Side-chain replacements in an antibody Fv against a carboxymuconolactone decarboxylase family protein

The starting design is an antibody Fv modelled against a mostly helical face of its target, a carboxymuconolactone decarboxylase family protein from Actinomycetes. Every structure here is predicted, and every binding outcome is computed from those structures rather than measured.

Starting design: VH: EVQLVESGGGLVQPDGSLRLSCAVSGYTSVSSGYWNWIRQTPGKGLEWVASVYGGDFSSYNPSVKGRITISRDGSKNTFYLQMNSLRAEDTAVYYCAKLSAKGIDLPFDVWGQGTLVTVSS VL: DIQLTQSPSSLSASVGDRVTITCRASKSLSGEKFSDLNWYQQKPGRAPKLLIYAASKLQSGVPSRFSGSGSGTHFTLTISSLQPEDFATYYCQQLLQEPYTFGQGTKVEIK

Target: MPFGGSLARRESELVILTVATERRCEYEREHHRLLGRRAGLTPAEIEGILADETVASLSPREQVLRESARVLVRTKDLDDVQWAALRRMTTEREAIELLLLVGHYDVLATTLTTLRLEPDKHR

Predicted complex (target, then binder):
């Protein structure tokens, strides 16, 4: 059995909503409103994340995941302090999963924006 | 060794504005790292005021949000505290401080000497 | 907001005394890998100076007569044999969550 945890579905959706907010990617924002609710984020939490507001109901671990995602999207890096803040709340595996998850949705946001894809478009 | 030196304190009238500066030496750039203002009064003791960190993200004590802005300028190796709508309760010694990583621990390990801000009357 | 309450608020002691200061938090400051409680020393007219971080880890250059212990909501700073330069005010401080908060201080005075 592997040691260390994986990001929970709730935590992954928190990170995705954070990336969508930083990138202002309407497709990701709309798609992940529903997925965030299914993963256990409350409507108030989701709307607070999408509005880039303080969300007091998030746990210390969730606050660090959210903050790490914000910094990663803006700077493409974490400095030593930011890395320490993340690692105190995560296993090494979970921290790597966060990096890959943020990278994936950052690339997706670039793709959707460049292709001018919009939510609710019928084909 | 990292050194922090505050400046810009002094006497101000109520509702006035003041900008404090913290000059950083012995560190490559304030554009990286986690930089803080902490103030001290006899009545409230030590109070964290604001932080600025990677990506120019900032955070504020709720008691000062909306009146105070932290910022930094990598070209001058300096970070700032802009204080507006000053009140008597803002009278304090203002310290700048660096939050550093020691493994996974994050103490305020470097402090400036402090600068006094007095809001008269 | 996490409240930190120190005991005592002040004390008088002689050189050579063992001094113990406590800090109580309104919420646990400890997780699996950490305890987010630091101790600072401040002399009049001077900035605070880090003594102990992570509840029990001694900052470089701090004499070994200083020690910290505790977890959860209860922490102590101990000076095993008080020296003349140790007369100062001591603060605990939490870094678990914003706003970061300090204890009200404990003044250690010469008897």
């Amino acid at each position: 059995m592997p040691f260390g945890g994986s990001l929970a579905r709730r935590e992954s959706e928190l990170v995705i909503l954070t990336v969508a907010t930083e990138r202002r990617c309407e497709y990701e924002r709309e798609h992940h409103r529903l997925l965030g609710r299914r993963a256990g984020l409350t409507p108030a939490e989701i709307e607070g994340i999408l509005a880039d507001e303080t969300v007091a109901s998030l746990s210390p671990r969730e606050q660090v995941l959210r903050e790490s995602a914000r910094v990663l999207v803006r700077t493409k890096d974490l400095d030593d302090v930011q890395w320490a803040a993340l690692r105190r709340m995560t296993t090494e595996r979970e921290a790597i999963e966060l990096l890959l998850l943020v990278g994936h949705y950052d690339v997706l946001a670039t793709t959707l924006t460049t292709l001018r894809l919009e939510p609710d478009k019928h084909r | 060794e990292v050194q922090l030196v505050e400046s810009g304190g002094g006497l101000v009238q109520p509702d006035g504005s003041l900008r404090l500066s913290c000059a950083v030496s012995g560190y490559t750039s304030v554009s990286s790292g986690y930089w803080n203002w902490i103030r001290q009064t006899p009545g409230k003791g030590l109070e964290w005021v604001a932080s600025v960190y990677g990506g120019d993200f900032s955070s504020y004590n709720p008691s000062v949000k909306g009146r105070i802005t932290i910022s930094r300028d990598g070209s001058k190796n300096t970070f700032y505290l802009q204080m507006n709508s000053l009140r008597a309760e803002d009278t304090a010694v203002y310290y700048c401080a660096k939050l550093s990583a020691k493994g996974i621990d994050l103490p305020f390990d470097v402090w400036g000497q402090g600068t006094l801000v007095t809001v008269s009357s | 907001d996490i409240q930190l309450t120190q005991s005592p608020s002040s004390l008088s002691a002689s050189v050579g005394d063992r001094v113990t200061i406590t800090c109580r938090a309104s919420k646990s400051l400890s997780g699996e890998k950490f305890s987010d409680l630091n101790w600072y020393q401040q002399k009049p007219g001077r900035a605070p100076k880090l003594l102990i971080y992570a509840a029990s880890k001694l900052q470089s250059g701090v004499p070994s007569r200083f020690s910290g212990s505790g977890s959860g909501t209860h922490f102590t700073l101990t000076i095993s044999s008080l020296q003349p330069e140790d007369f100062a005010t001591y603060y605990c401080q939490q870094l678990l969550q914003e706003p970061y908060t300090f204890g009200q201080g404990t003044k250690v005075e010469i008897k």

Numbering runs sequentially along each chain, without an antibody scheme. In CDR-H1, the backbone of VH Gly33 hydrogen-bonds to target Asp79, and VH Tyr34 rests against target Val81. In CDR-H2, VH Tyr53 hydrogen-bonds to target Glu67, the backbone of VH Gly55 bonds to target Arg74, and VH Phe57 lies across target Arg70, Val71 and Arg74. CDR-H3 brings VH Ala101, Ile104 and Leu106 onto the target helix carrying Asp80, Val81, Ala85 and Arg88. VL Lys33 and Phe34 meet the end of that helix, and VL Asp36 forms a salt bridge with target Arg88.

Each round is built on and compared with the template, the best design so far.

Round 1. VH L106E, in CDR-H3, is disfavored by the calculation. The leucine sits against target Val81 and Ala85, while the glutamate cannot be placed reliably. A carboxylate probably pays to shed water beside these nonpolar side chains and finds no partner in return. The starting design remains the template.

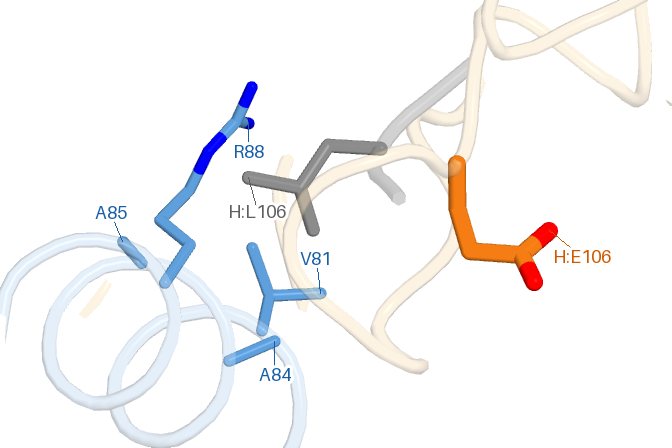
VH L106E laid onto the template's pose, with the old side chain in gray, the new one in orange, and target Val81, Ala84, Ala85 and Arg88 in blue. Each close-up shows one of several predicted models, with close polar atoms joined by dashes; the text goes by what most predictions agree on, which may be fewer bonds.

Round 2. With VH Y34I, in CDR-H1, predicted affinity decreases. Tyrosine contacts target Val81, and the position of the isoleucine is uncertain. Hydrophobicity alone seems insufficient here, perhaps because a shorter, branched side chain cannot reproduce the ring's broad face. VH Tyr34 stays.

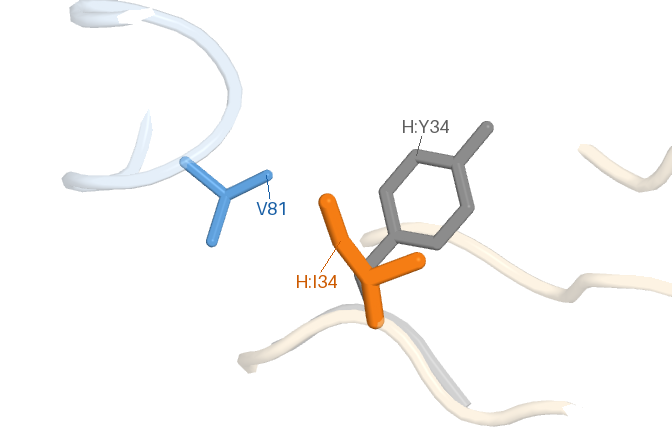
VH Y34I overlaid on the template's pose beside target Val81.

Round 3. VH S32T, in CDR-H1, leaves predicted binding about the same. The serine only grazes target Asp79, and the model gives no dependable placement for threonine. A peripheral position plausibly tolerates an extra methyl group. The replacement is not carried forward.

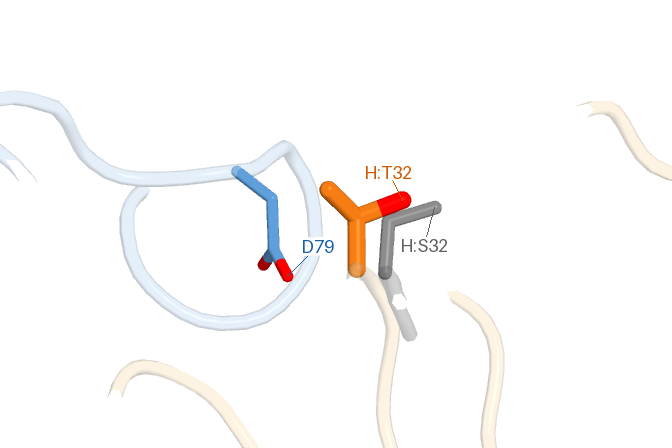
VH S32T with target Asp79.

Round 4. VH G33T, Y53R and F57V come together with VL F34W, and the predicted effect is negative. The original VH residues engage target Asp79, Glu67, Arg70, Val71 and Arg74, while VL Phe34 leans on target Arg88 and Met89. The variant's contacts are unresolved. Several working contacts change at once, so no single replacement can be blamed, and the template stands.

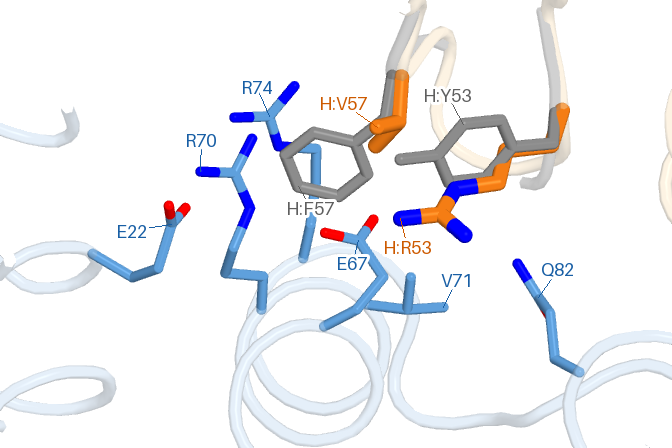
VH F57V and Y53R laid onto the template's pose near target Glu67, Arg70, Val71 and Arg74.

Round 5. The variant carrying VH G33E, G55A and S100T with VL K33L is expected to be a weaker binder. In the template, the two glycines make backbone hydrogen bonds to target Asp79 and Arg74, VH Ser100 brushes target Val81, and VL Lys33 bonds to the backbone of target Arg87 and Thr90. No trustworthy arrangement emerges for the new residues. Leucine removes a positive charge close to target Arg87 but cannot make lysine's side-chain hydrogen bonds. That trade cannot be separated from the other changes, and none is kept.

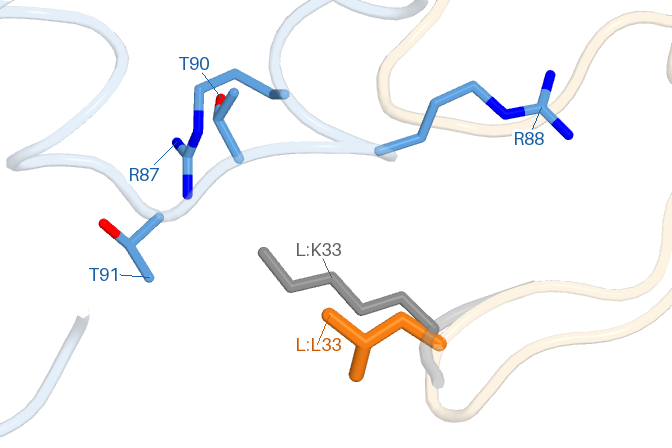
VL K33L overlaid on the template's pose with target Arg87, Arg88, Thr90 and Thr91.

Round 6. For VL D36E, in CDR-L1, predicted binding is weaker. Aspartate pairs with target Arg88, whereas the geometry with glutamate is unclear. Since the charge is preserved, the result suggests that the salt bridge depends on side-chain length. VL Asp36 is retained.

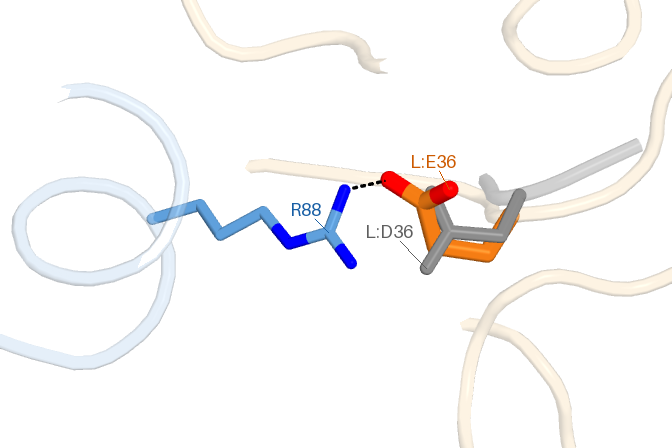
VL D36E with target Arg88.

Round 7. The calculation disfavors VH L99Y, in CDR-H3. Leucine makes only marginal contact with target Val81, and the tyrosine has no well-defined position. The contacts do not explain the loss, though the larger ring may crowd neighboring binder residues. The template is unchanged.

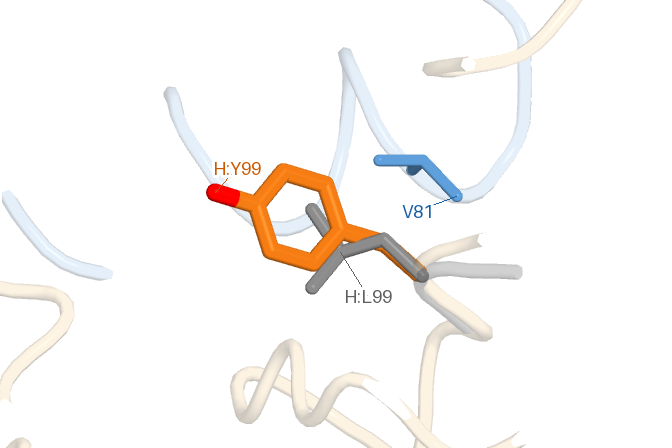
VH L99Y with target Val81.

Round 8. With VL E98K, in CDR-L3, predicted affinity increases greatly. The glutamate has no persistent target contact, but the lysine forms a salt bridge with target Glu67. Reversing the charge probably turns an unhelpful pairing of acids into an attraction. The interface also adjusts elsewhere: VL Lys33 settles against target Arg88 and VL Leu96 against target Pro60, while VH Tyr53 loses its hydrogen bond to target Glu67. This variant becomes the template.

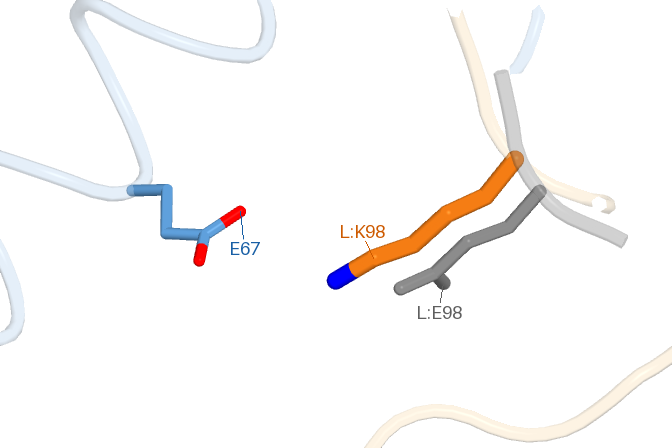
VL E98K with target Glu67.

Round 9. VH G55K, in CDR-H2, has a strongly negative predicted effect. The glycine backbone hydrogen-bonds to target Arg74, and the lysine cannot be located with confidence. Repulsion from that arginine could contribute, as could adding any side chain where the loop approaches the target closely. VH Gly55 stays.

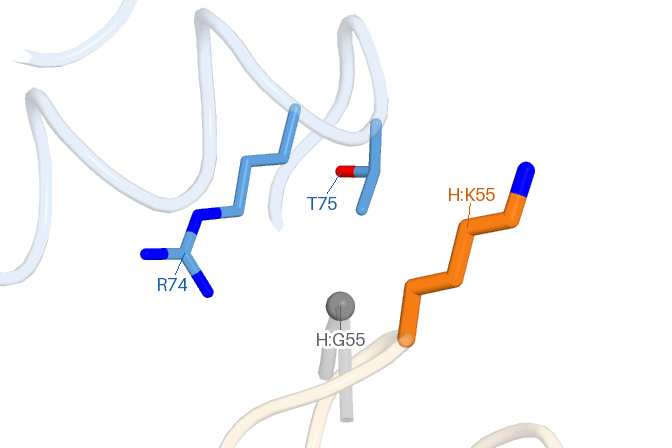
VH G55K with target Arg74 and Thr75.

Round 10. The VH G55L variant is expected to be a much weaker binder. The backbone bond to target Arg74 again gives way to an uncertain model. Leucine is neutral, so charge cannot account for both results at this position. More likely the loop needs glycine's small size or backbone freedom, a reading also compatible with the alanine in round 5. The template keeps its glycine.

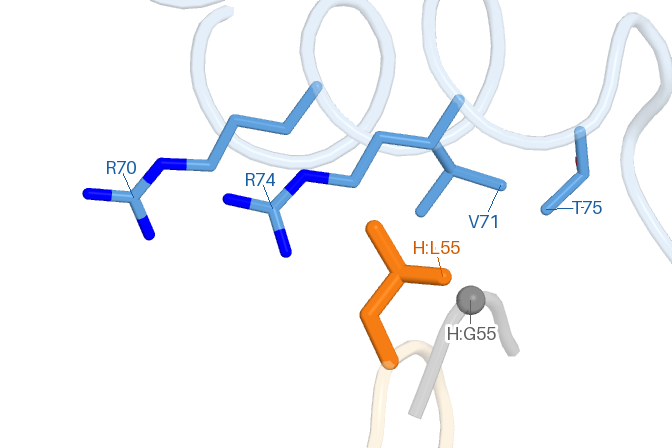
VH G55L with target Arg70, Val71, Arg74 and Thr75.

Round 11. Combining VH Y34E, Y53F and G54F with VL D36S is heavily disfavored by the calculation. Beforehand, VH Tyr34 and Tyr53 lie against target Val81 and Glu67 respectively, VH Gly54 skims target Val71, Thr75 and Gln82, and VL Asp36 pairs with target Arg88. The new contacts cannot be read reliably. An acid beside a nonpolar patch, a bulky ring in place of glycine and a lost salt bridge are all plausible costs, but none is isolated. The set is dropped.

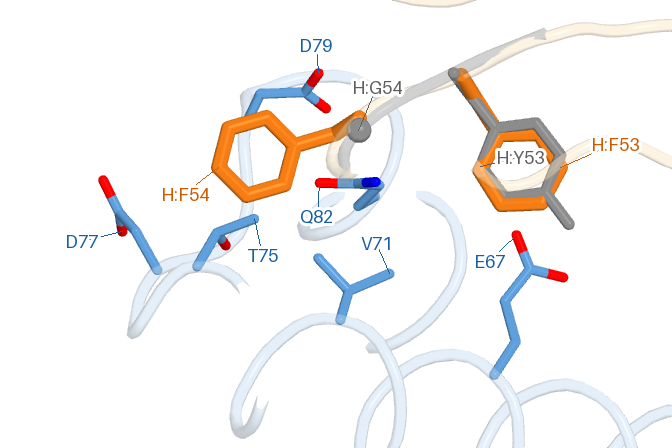
VH G54F and Y53F laid onto the template's pose near target Glu67, Val71, Thr75 and Gln82.

Round 12. With VL Q97L, in CDR-L3, predicted binding is stronger. Glutamine scarcely reaches target Pro60, whereas leucine fits against it. The proline ring offers a nonpolar surface, which likely suits a hydrocarbon side chain better than an amide. VL Leu97 joins VL Lys98 in the template.

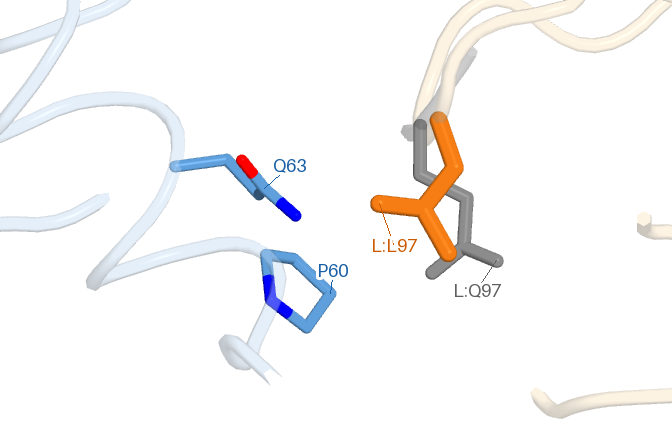
VL Q97L with target Pro60 and Gln63.

Round 13. VH F57Y, in CDR-H2, decreases predicted affinity. In the current template, phenylalanine contacts target Glu22, Arg70, Val71 and Arg74. Tyrosine keeps these contacts and adds hydrogen bonds to target Glu22, Arg74 and the Arg70 backbone. Elsewhere, however, VH Leu99 loses the packing it now has against target Val81. The new bonds may fail to repay the cost of burying a hydroxyl, or may draw the Fv into a poorer overall fit. The tyrosine is not adopted.

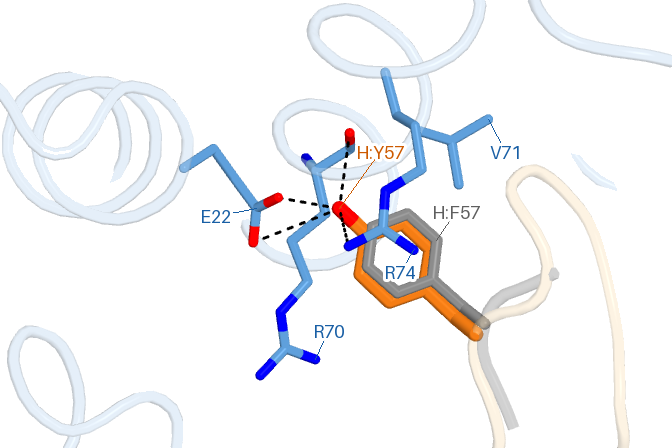
VH F57Y with target Glu22, Arg70, Val71 and Arg74.

Round 14. VH S31N, F57L, S58A and K102R are made together, and the predicted effect is positive. VH Leu57 keeps the contacts with target Arg70, Val71 and Arg74 but gives up the one with target Glu22. VH positions 31, 58 and 102 have no lasting target contact before or after. The contacts do not explain the gain, and indirect effects on the loops are possible, so credit belongs to the group. All four replacements enter the template.

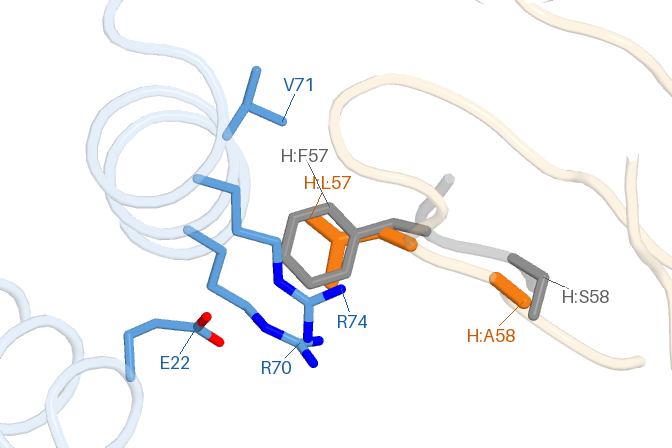
VH F57L and S58A with target Glu22, Arg70, Val71 and Arg74.

The round 14 design is the best overall. It carries VH S31N, F57L, S58A and K102R with VL Q97L and E98K, has a confidently modelled interface, and is expected to be a much stronger binder than the starting design.

Final design: VH: EVQLVESGGGLVQPDGSLRLSCAVSGYTSVNSGYWNWIRQTPGKGLEWVASVYGGDLASYNPSVKGRITISRDGSKNTFYLQMNSLRAEDTAVYYCAKLSARGIDLPFDVWGQGTLVTVSS VL: DIQLTQSPSSLSASVGDRVTITCRASKSLSGEKFSDLNWYQQKPGRAPKLLIYAASKLQSGVPSRFSGSGSGTHFTLTISSLQPEDFATYYCQQLLLKPYTFGQGTKVEIK

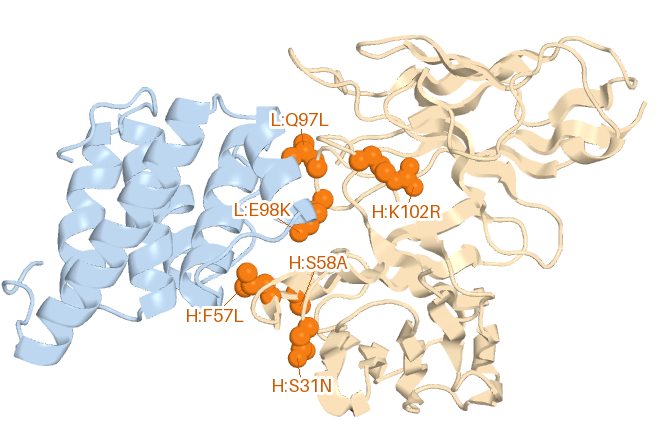
The whole final complex, with the target in pale blue, the binder in pale orange and the side chains that differ from the start as orange spheres.

Against this target, the predictions favor nonpolar contacts along the helices, supported by well-placed opposite charges. Target Val81 is covered by VH Tyr34, Leu99, Ala101 and Leu106, and target Pro60 by VL Leu96 and Leu97. The target surface formed by Arg70, Val71 and Arg74 accepts leucine or phenylalanine at VH 57. Target Glu67 favors lysine at VL 98, the largest predicted gain, and also contacts VH Tyr53. Target Arg88 favors the short acid VL Asp36, with VH Ile104 and VL Lys33 and Phe34 around it. VH Gly33 and Gly55 supply backbone hydrogen bonds, though only the latter is tested alone.

The predictions argue against an acid at VH 106, large side chains at VH 55 and a longer acid at VL 36. They also disfavor isoleucine at VH 34 and tyrosine at VH 99, which suggests that shape matters around target Val81, and tyrosine at VH 57, where extra hydrogen bonds come with weaker predicted binding.